Shaping a nanobody against a Pseudonocardia DUF222 protein

The target is a DUF222 domain-containing protein from Pseudonocardia, possibly just one domain of it. All structures and binding outcomes here are computed rather than measured.

Target sequence: MSPSTNQPLLTPRHLAMLRAVAAGRGEALCGCEPDLLIDGRFCDHLATHELFHAGLIITAEPGPIGRRVAADITDIGRQALTVA

Starting nanobody: QVQLVESGGGSVQAGGSLRLSCAASGVIFVIEYQGWFRQAPGKQREFVAAITLKGGSTYYADSVKGRFTITRDNAKNTMYLQMDSLKPEDTAVYYCNAITKLPDPSLSLYWGQGTQVTVSS

Predicted structure:
């Protein structure tokens, strides 16, 4: 999925995921396309990919495939919440 | 519908400078934020810099602080990225993006097609 061919709409689902990550409730499962867990539960894969690809969330540190690390909101992600 | 067009990419020797532009067009009354991201071969797209239209605040990735400067010309609806002291590690496709506010709680995210920057040692 290339960002150059898609212009994703940030829906209330995306914004709820962002709020949870900003509250420190997010973990990422490291890999080529990281997965996001909120309170230990996997989130929708497409929405997760869109948030990572748009640069609204990041992994707190790099890790090998399969390692859980904290997920952090970026400054751009924080500003999206302010606009919302 | 907002369209973003990047320009100013090219090849330069290490230590050199480039200035990227991102021109926005379309019917737009709610562009709140614009930014630059980059993607090197084999790597994920990474944040470079952003500017808010409210207050003109700027944000930079640590790897580019002190070397890159983001600015915006509101009259031209154009965002710029001045890149100084370029390193081979800065080689990537650079994308601009914009976030617009919609009447419901949704936001629209727009991306340009990208411009190649190549820094030779």

The starting design, our first baseline, has no reliably modelled position on the target. Numbering runs sequentially along each chain, not by an antibody scheme, and every change is in the binder.

Round 1 makes T52S and Y59F in CDR2, whose original contacts are unknown. Do they raise predicted binding?

Result: They do, and both are kept. Neither new residue steadily touches the target, so contacts don't explain the gain.

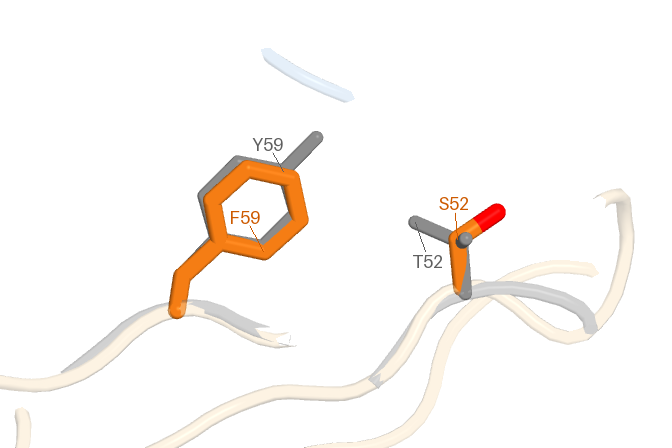
Y59F and T52S, with the old binder overlaid on the new pose and no target residue close enough to draw; close-ups show old side chains gray, new ones orange and target residues blue. Each close-up shows one of several predicted models, with close polar atoms joined by dashes; only those that persist from model to model count as bonds in the text.

Round 2 tries G35F in CDR1 and S106T in CDR3. G35 grazes target Q79, and S106 rests against target L9. Is the variant predicted to bind less or more avidly?

Result: Far less avidly, so the baseline stands. No dependable pose emerges. A ring replacing glycine may crowd the interface, though either change could be responsible.

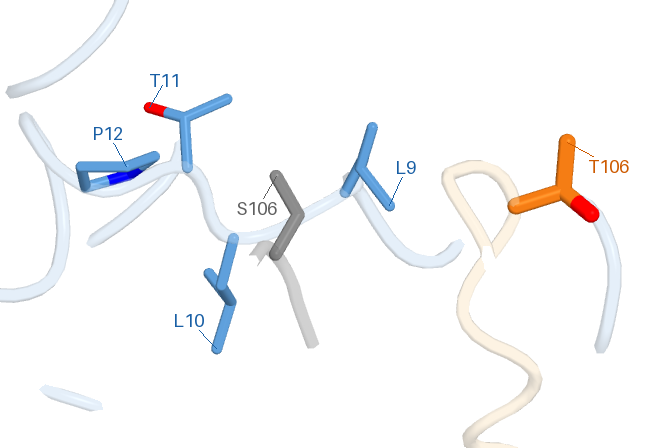
S106T overlaid on the earlier pose, near target L9, L10, T11 and P12.

Round 3 pairs S106V, beside target L9, with L109E in CDR3, where leucine brushes target Q7 and I76. Is this a better predicted binder?

Result: No, a much poorer one, with no settled placement, and it is dropped. A charge near hydrophobic target I76 could be costly.

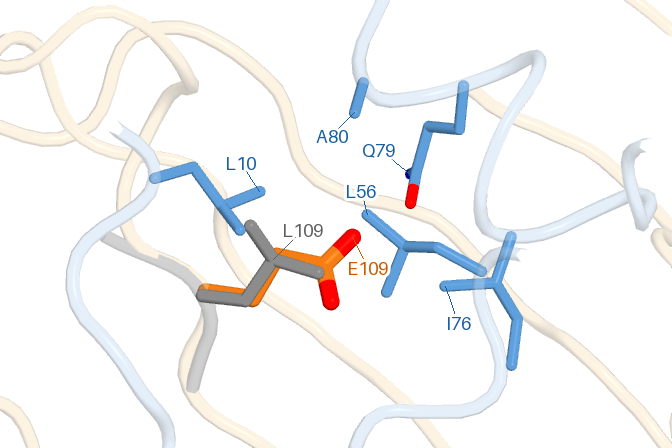
L109E overlaid on the earlier pose, near target L10, L56, I76, Q79 and A80.

Round 4 makes K101L and L107I in CDR3. K101 lies against target V83 and hydrogen-bonds to its backbone. L107 shares a backbone hydrogen bond with target L10 and nestles among target L10, L15, A80 and V83. Does the modelled association weaken or strengthen?

Result: It weakens, and neither change is kept. The pose becomes uncertain. Leucine cannot supply lysine's side-chain hydrogen bond, and isoleucine's earlier branching may fit less well.

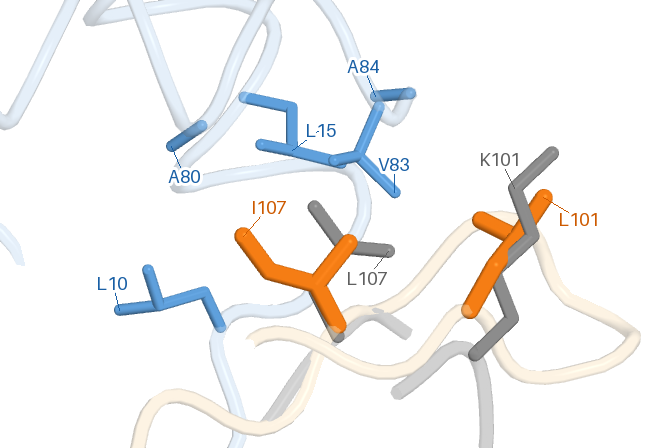
L107I and K101L, with target L10, L15, A80, V83 and A84.

Round 5 tests P105D in CDR3, where proline skims target P12 and L15. Does the design lose or gain predicted affinity?

Result: It gains, and becomes the baseline. D105 only grazes target L15, but binder L109 acquires a backbone hydrogen bond with target P8. Removing proline's constraint may let the loop align with the target's N-terminal stretch.

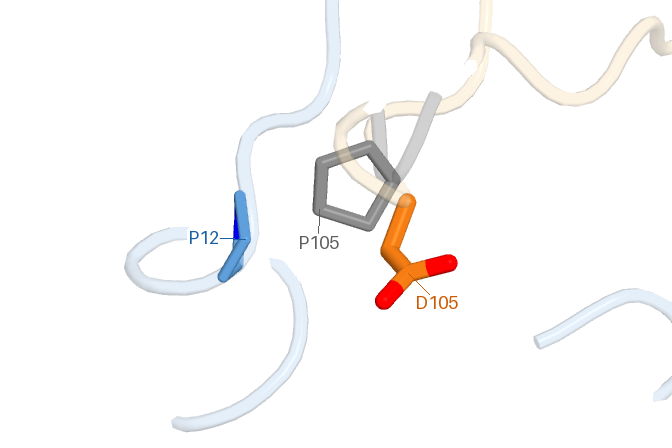
P105D beside target P12.

Round 6 makes N97P and D104K in CDR3. N97 hydrogen-bonds to target Q79, and D104 lightly touches target P12. Do these raise predicted binding?

Result: They don't; they lower it sharply and are discarded. The binder has no clear placement. Proline removes the amide side chain and constrains the backbone, though the charge reversal may also matter.

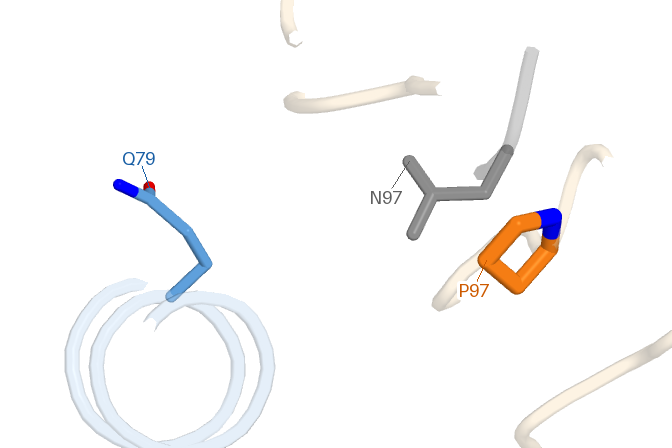
N97P beside target Q79.

Round 7 combines Y33I in CDR1 with G55T in CDR2. Y33 lies against target Q79, T82 and V83, while G55 has no lasting contact. Is modelled binding less or more avid?

Result: More avid, and both carry forward. I33 keeps target Q79 and V83, T55 makes no steady contact, and binder I99 now meets target A80. A smaller side chain at 33 may let the helix sit closer, but neither change is tested alone.

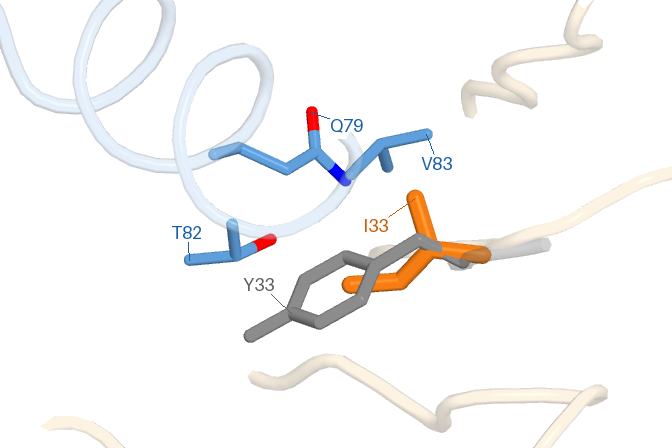
Y33I with target Q79, T82 and V83.

Round 8 tries S57D and F59Y, at CDR2 positions without steady target contact. Is this version a better predicted binder?

Result: No, they're about on par, and the baseline stays. The new residues also lack steady contacts, which probably explains the tolerance.

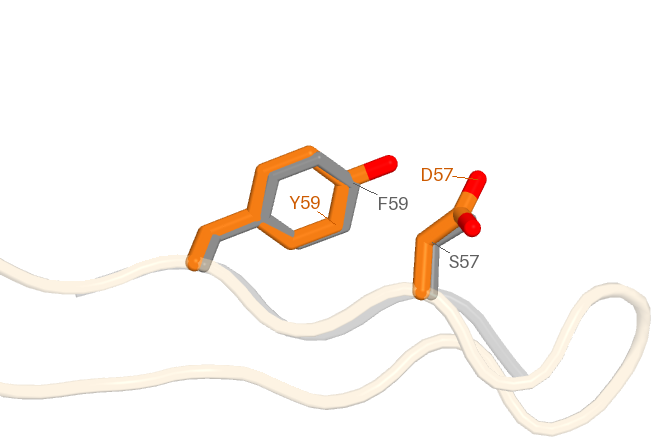
S57D and F59Y, with no target residue close enough to draw.

Round 9 makes N97T and L107F. N97 hydrogen-bonds to target Q79; L107 bonds to target L10 through its backbone and fits against target L15, A80 and V83. Does the computed association weaken or strengthen?

Result: It weakens greatly, leaving no trustworthy pose, and both are dropped. Threonine may be too short for asparagine's bond, and phenylalanine too bulky for leucine's place.

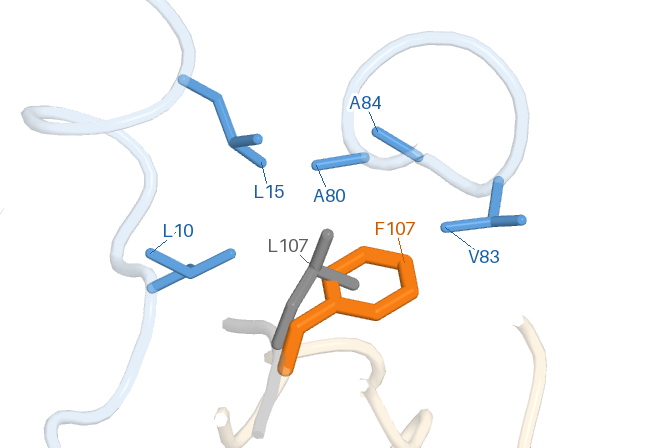
L107F among target L10, L15, A80, V83 and A84.

Round 10 pairs D105M with L107W. D105 grazes target L15, and L107 occupies the patch around target L15, A80 and V83. Is predicted affinity lost or gained?

Result: Much is lost, and the baseline holds. The model cannot place this variant reliably. Tryptophan may overfill the patch, although methionine could contribute.

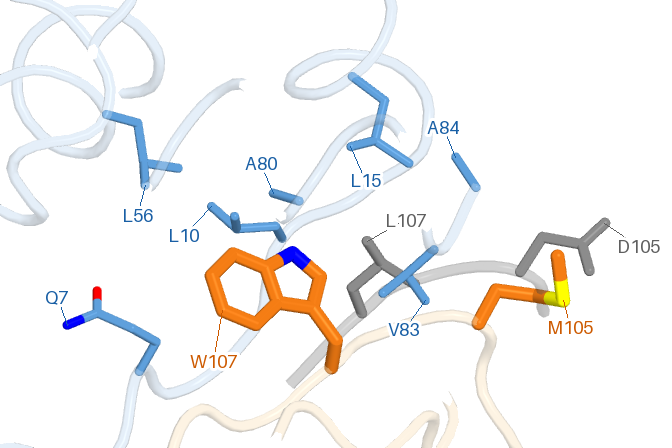
L107W and D105M, with target residues including L10, L15, A80 and V83.

Round 11 tests F59Y alone, at a position with no persistent target contact. Does it raise predicted binding?

Result: It doesn't; binding is essentially flat, and F59 stays. Tyrosine makes no steady contact either, so its hydroxyl seems unimportant.

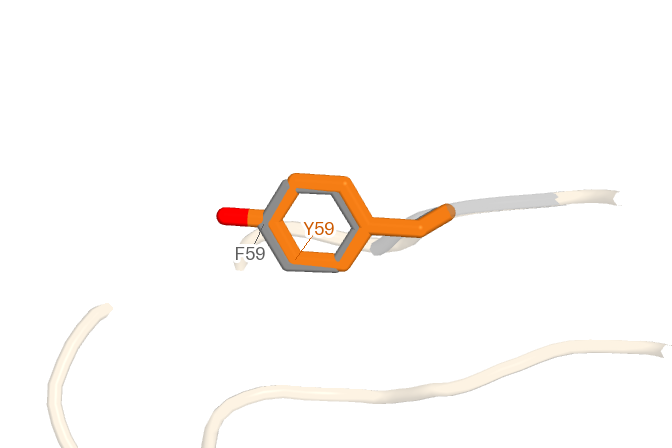
F59Y, with no target residue near enough to show.

Round 12 tests N97V alone, replacing the hydrogen-bond partner of target Q79. Is the variant predicted to bind less or more avidly?

Result: Far less avidly, so N97 stays. The pose shifts: V97 just brushes target I76, and binder F59 meets target Q79. Framework F37 loses its packing on target D75 and Q79, and framework F47 its backbone hydrogen bond to target D75. Valine's side chain cannot hydrogen-bond, which suggests that asparagine's bond helps position the whole binder.

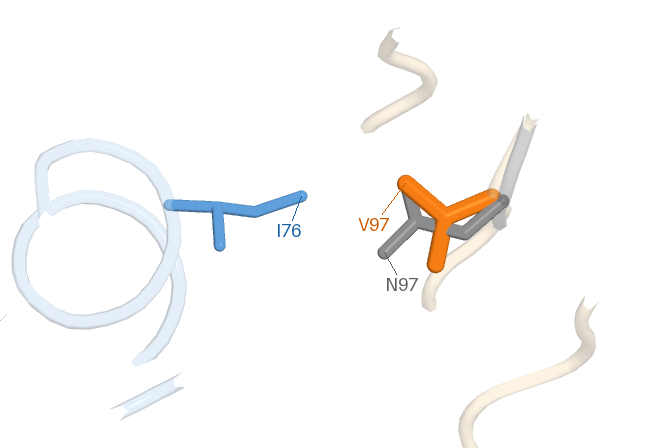
N97V near target I76, with the old binder overlaid on the new pose.

Round 13 combines I33V and N97T. I33 rests on target Q79 and V83, and N97 bonds to target Q79. Is this a better predicted binder?

Result: No, a far poorer one, without a definite pose, and it is set aside. Losing asparagine again seems the likely cause, though valine also offers less packing surface.

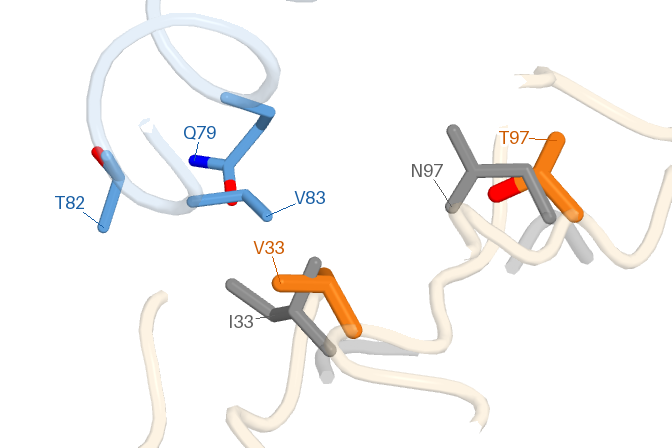
I33V and N97T with target Q79, T82 and V83.

Round 14 makes E32I in CDR1 along with L107F. E32 leans on target V83, as does L107, which also meets target L10, L15 and A80. Does the modelled association weaken or strengthen?

Result: It weakens severely, and neither is retained. The placement is again unresolved. Sharing L107F with round 9 casts suspicion on the ring without clearing E32I.

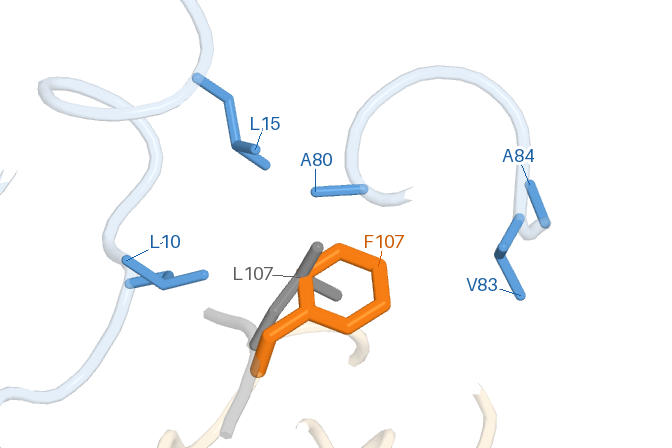
L107F beside target L10, L15, A80, V83 and A84.

Round 15 tries L107I and Y110P in CDR3. L107 bonds to target L10 and contacts target L15, A80 and V83; Y110 lies against target Q7. Does predicted affinity fall or rise?

Result: It falls steeply, and the baseline remains. I107 keeps the backbone bond and touches target L10, V83 and A84, but leaves target L15 and A80. P110 still meets target Q7. The binder shifts, and despite new contacts elsewhere, F37 and F47 lose the same contacts as in round 12. Altered branching or a stiffer backbone could be responsible.

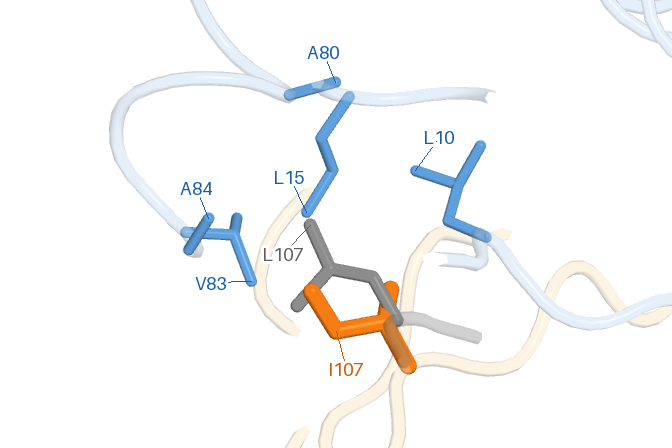
L107I with target L10, L15, A80, V83 and A84.

Round 16 makes D104S, L107Y and L109V. D104 skims target P12, L107 sits in its hydrophobic patch, and L109 lies against target P8, sharing a backbone hydrogen bond. Do these raise predicted binding?

Result: They don't; they lower it greatly and are dropped. No convincing pose forms. Another ring at 107 is a plausible cause, but the three effects cannot be separated.

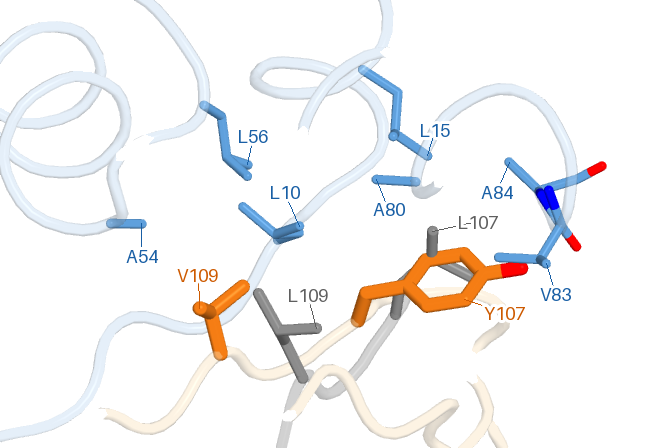
L107Y and L109V, with target residues including L10, L15, L56, A80 and V83.

Round 17 combines F59Y with S106V and S108A in CDR3. F59 has no steady contact, S106 rests on target L9, and S108 brushes target P8 and L9. Is modelled binding less or more avid?

Result: More avid, and all three are kept. Each position retains its contact pattern. F59Y alone was neutral, so the gain probably comes from one or both serine replacements offering nonpolar surface to target L9 and P8. This also points to L109E as the problem in round 3, though that baseline differed.

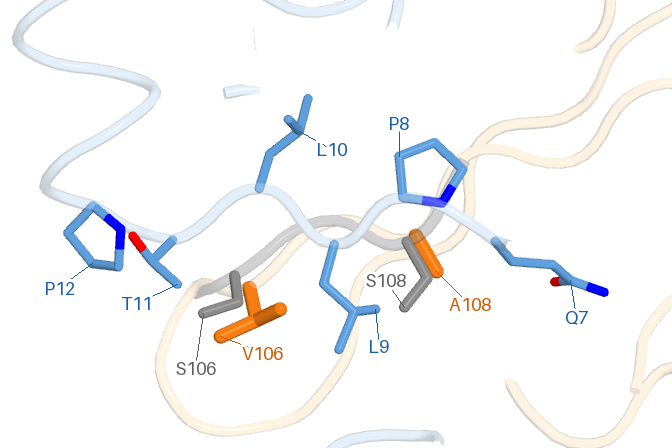
S106V and S108A along target Q7, P8, L9, L10, T11 and P12.

The round 17 design is the best overall, with a confidently modelled interface and far better predicted binding than the start. It carries Y33I, T52S, G55T, P105D, S106V and S108A, with Y59 restored.

Final nanobody: QVQLVESGGGSVQAGGSLRLSCAASGVIFVIEIQGWFRQAPGKQREFVAAISLKTGSTYYADSVKGRFTITRDNAKNTMYLQMDSLKPEDTAVYYCNAITKLPDDVLALYWGQGTQVTVSS

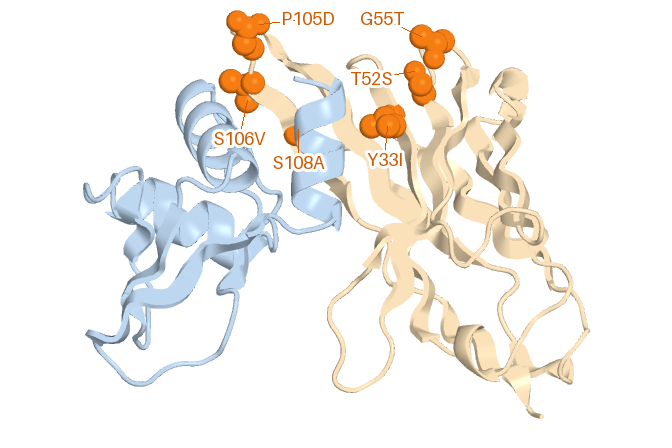
The final complex, with the target pale blue, the binder pale orange and side chains differing from the start as orange spheres.

What does this target want from a binder? The predictions favor gripping two surfaces. Along the target's N-terminal stretch, binder L107 and L109 form backbone hydrogen bonds with target L10 and P8, while binder Y110 meets target Q7. They favor compact nonpolar residues at 106 and 108, aspartate over proline at 105, and leucine at 107, bridging to target L15 and V83.

On the target's C-terminal helix, they favor binder N97 hydrogen-bonding to target Q79, the best-supported single requirement. Binder I33 and I99 supply aliphatic packing, E32 rests on target V83, and K101 bonds to that residue's backbone. Framework aromatics F37, F47 and W111 cover the area around target D75 and I76, with binder Q44 against target I58 nearby.

The predictions argue against replacing N97 and, less directly because other changes came with them, against rings or isoleucine at 107, bulk at 35 and a negative charge at 109. Binder positions 57 and 59 appear tolerant of the changes tried.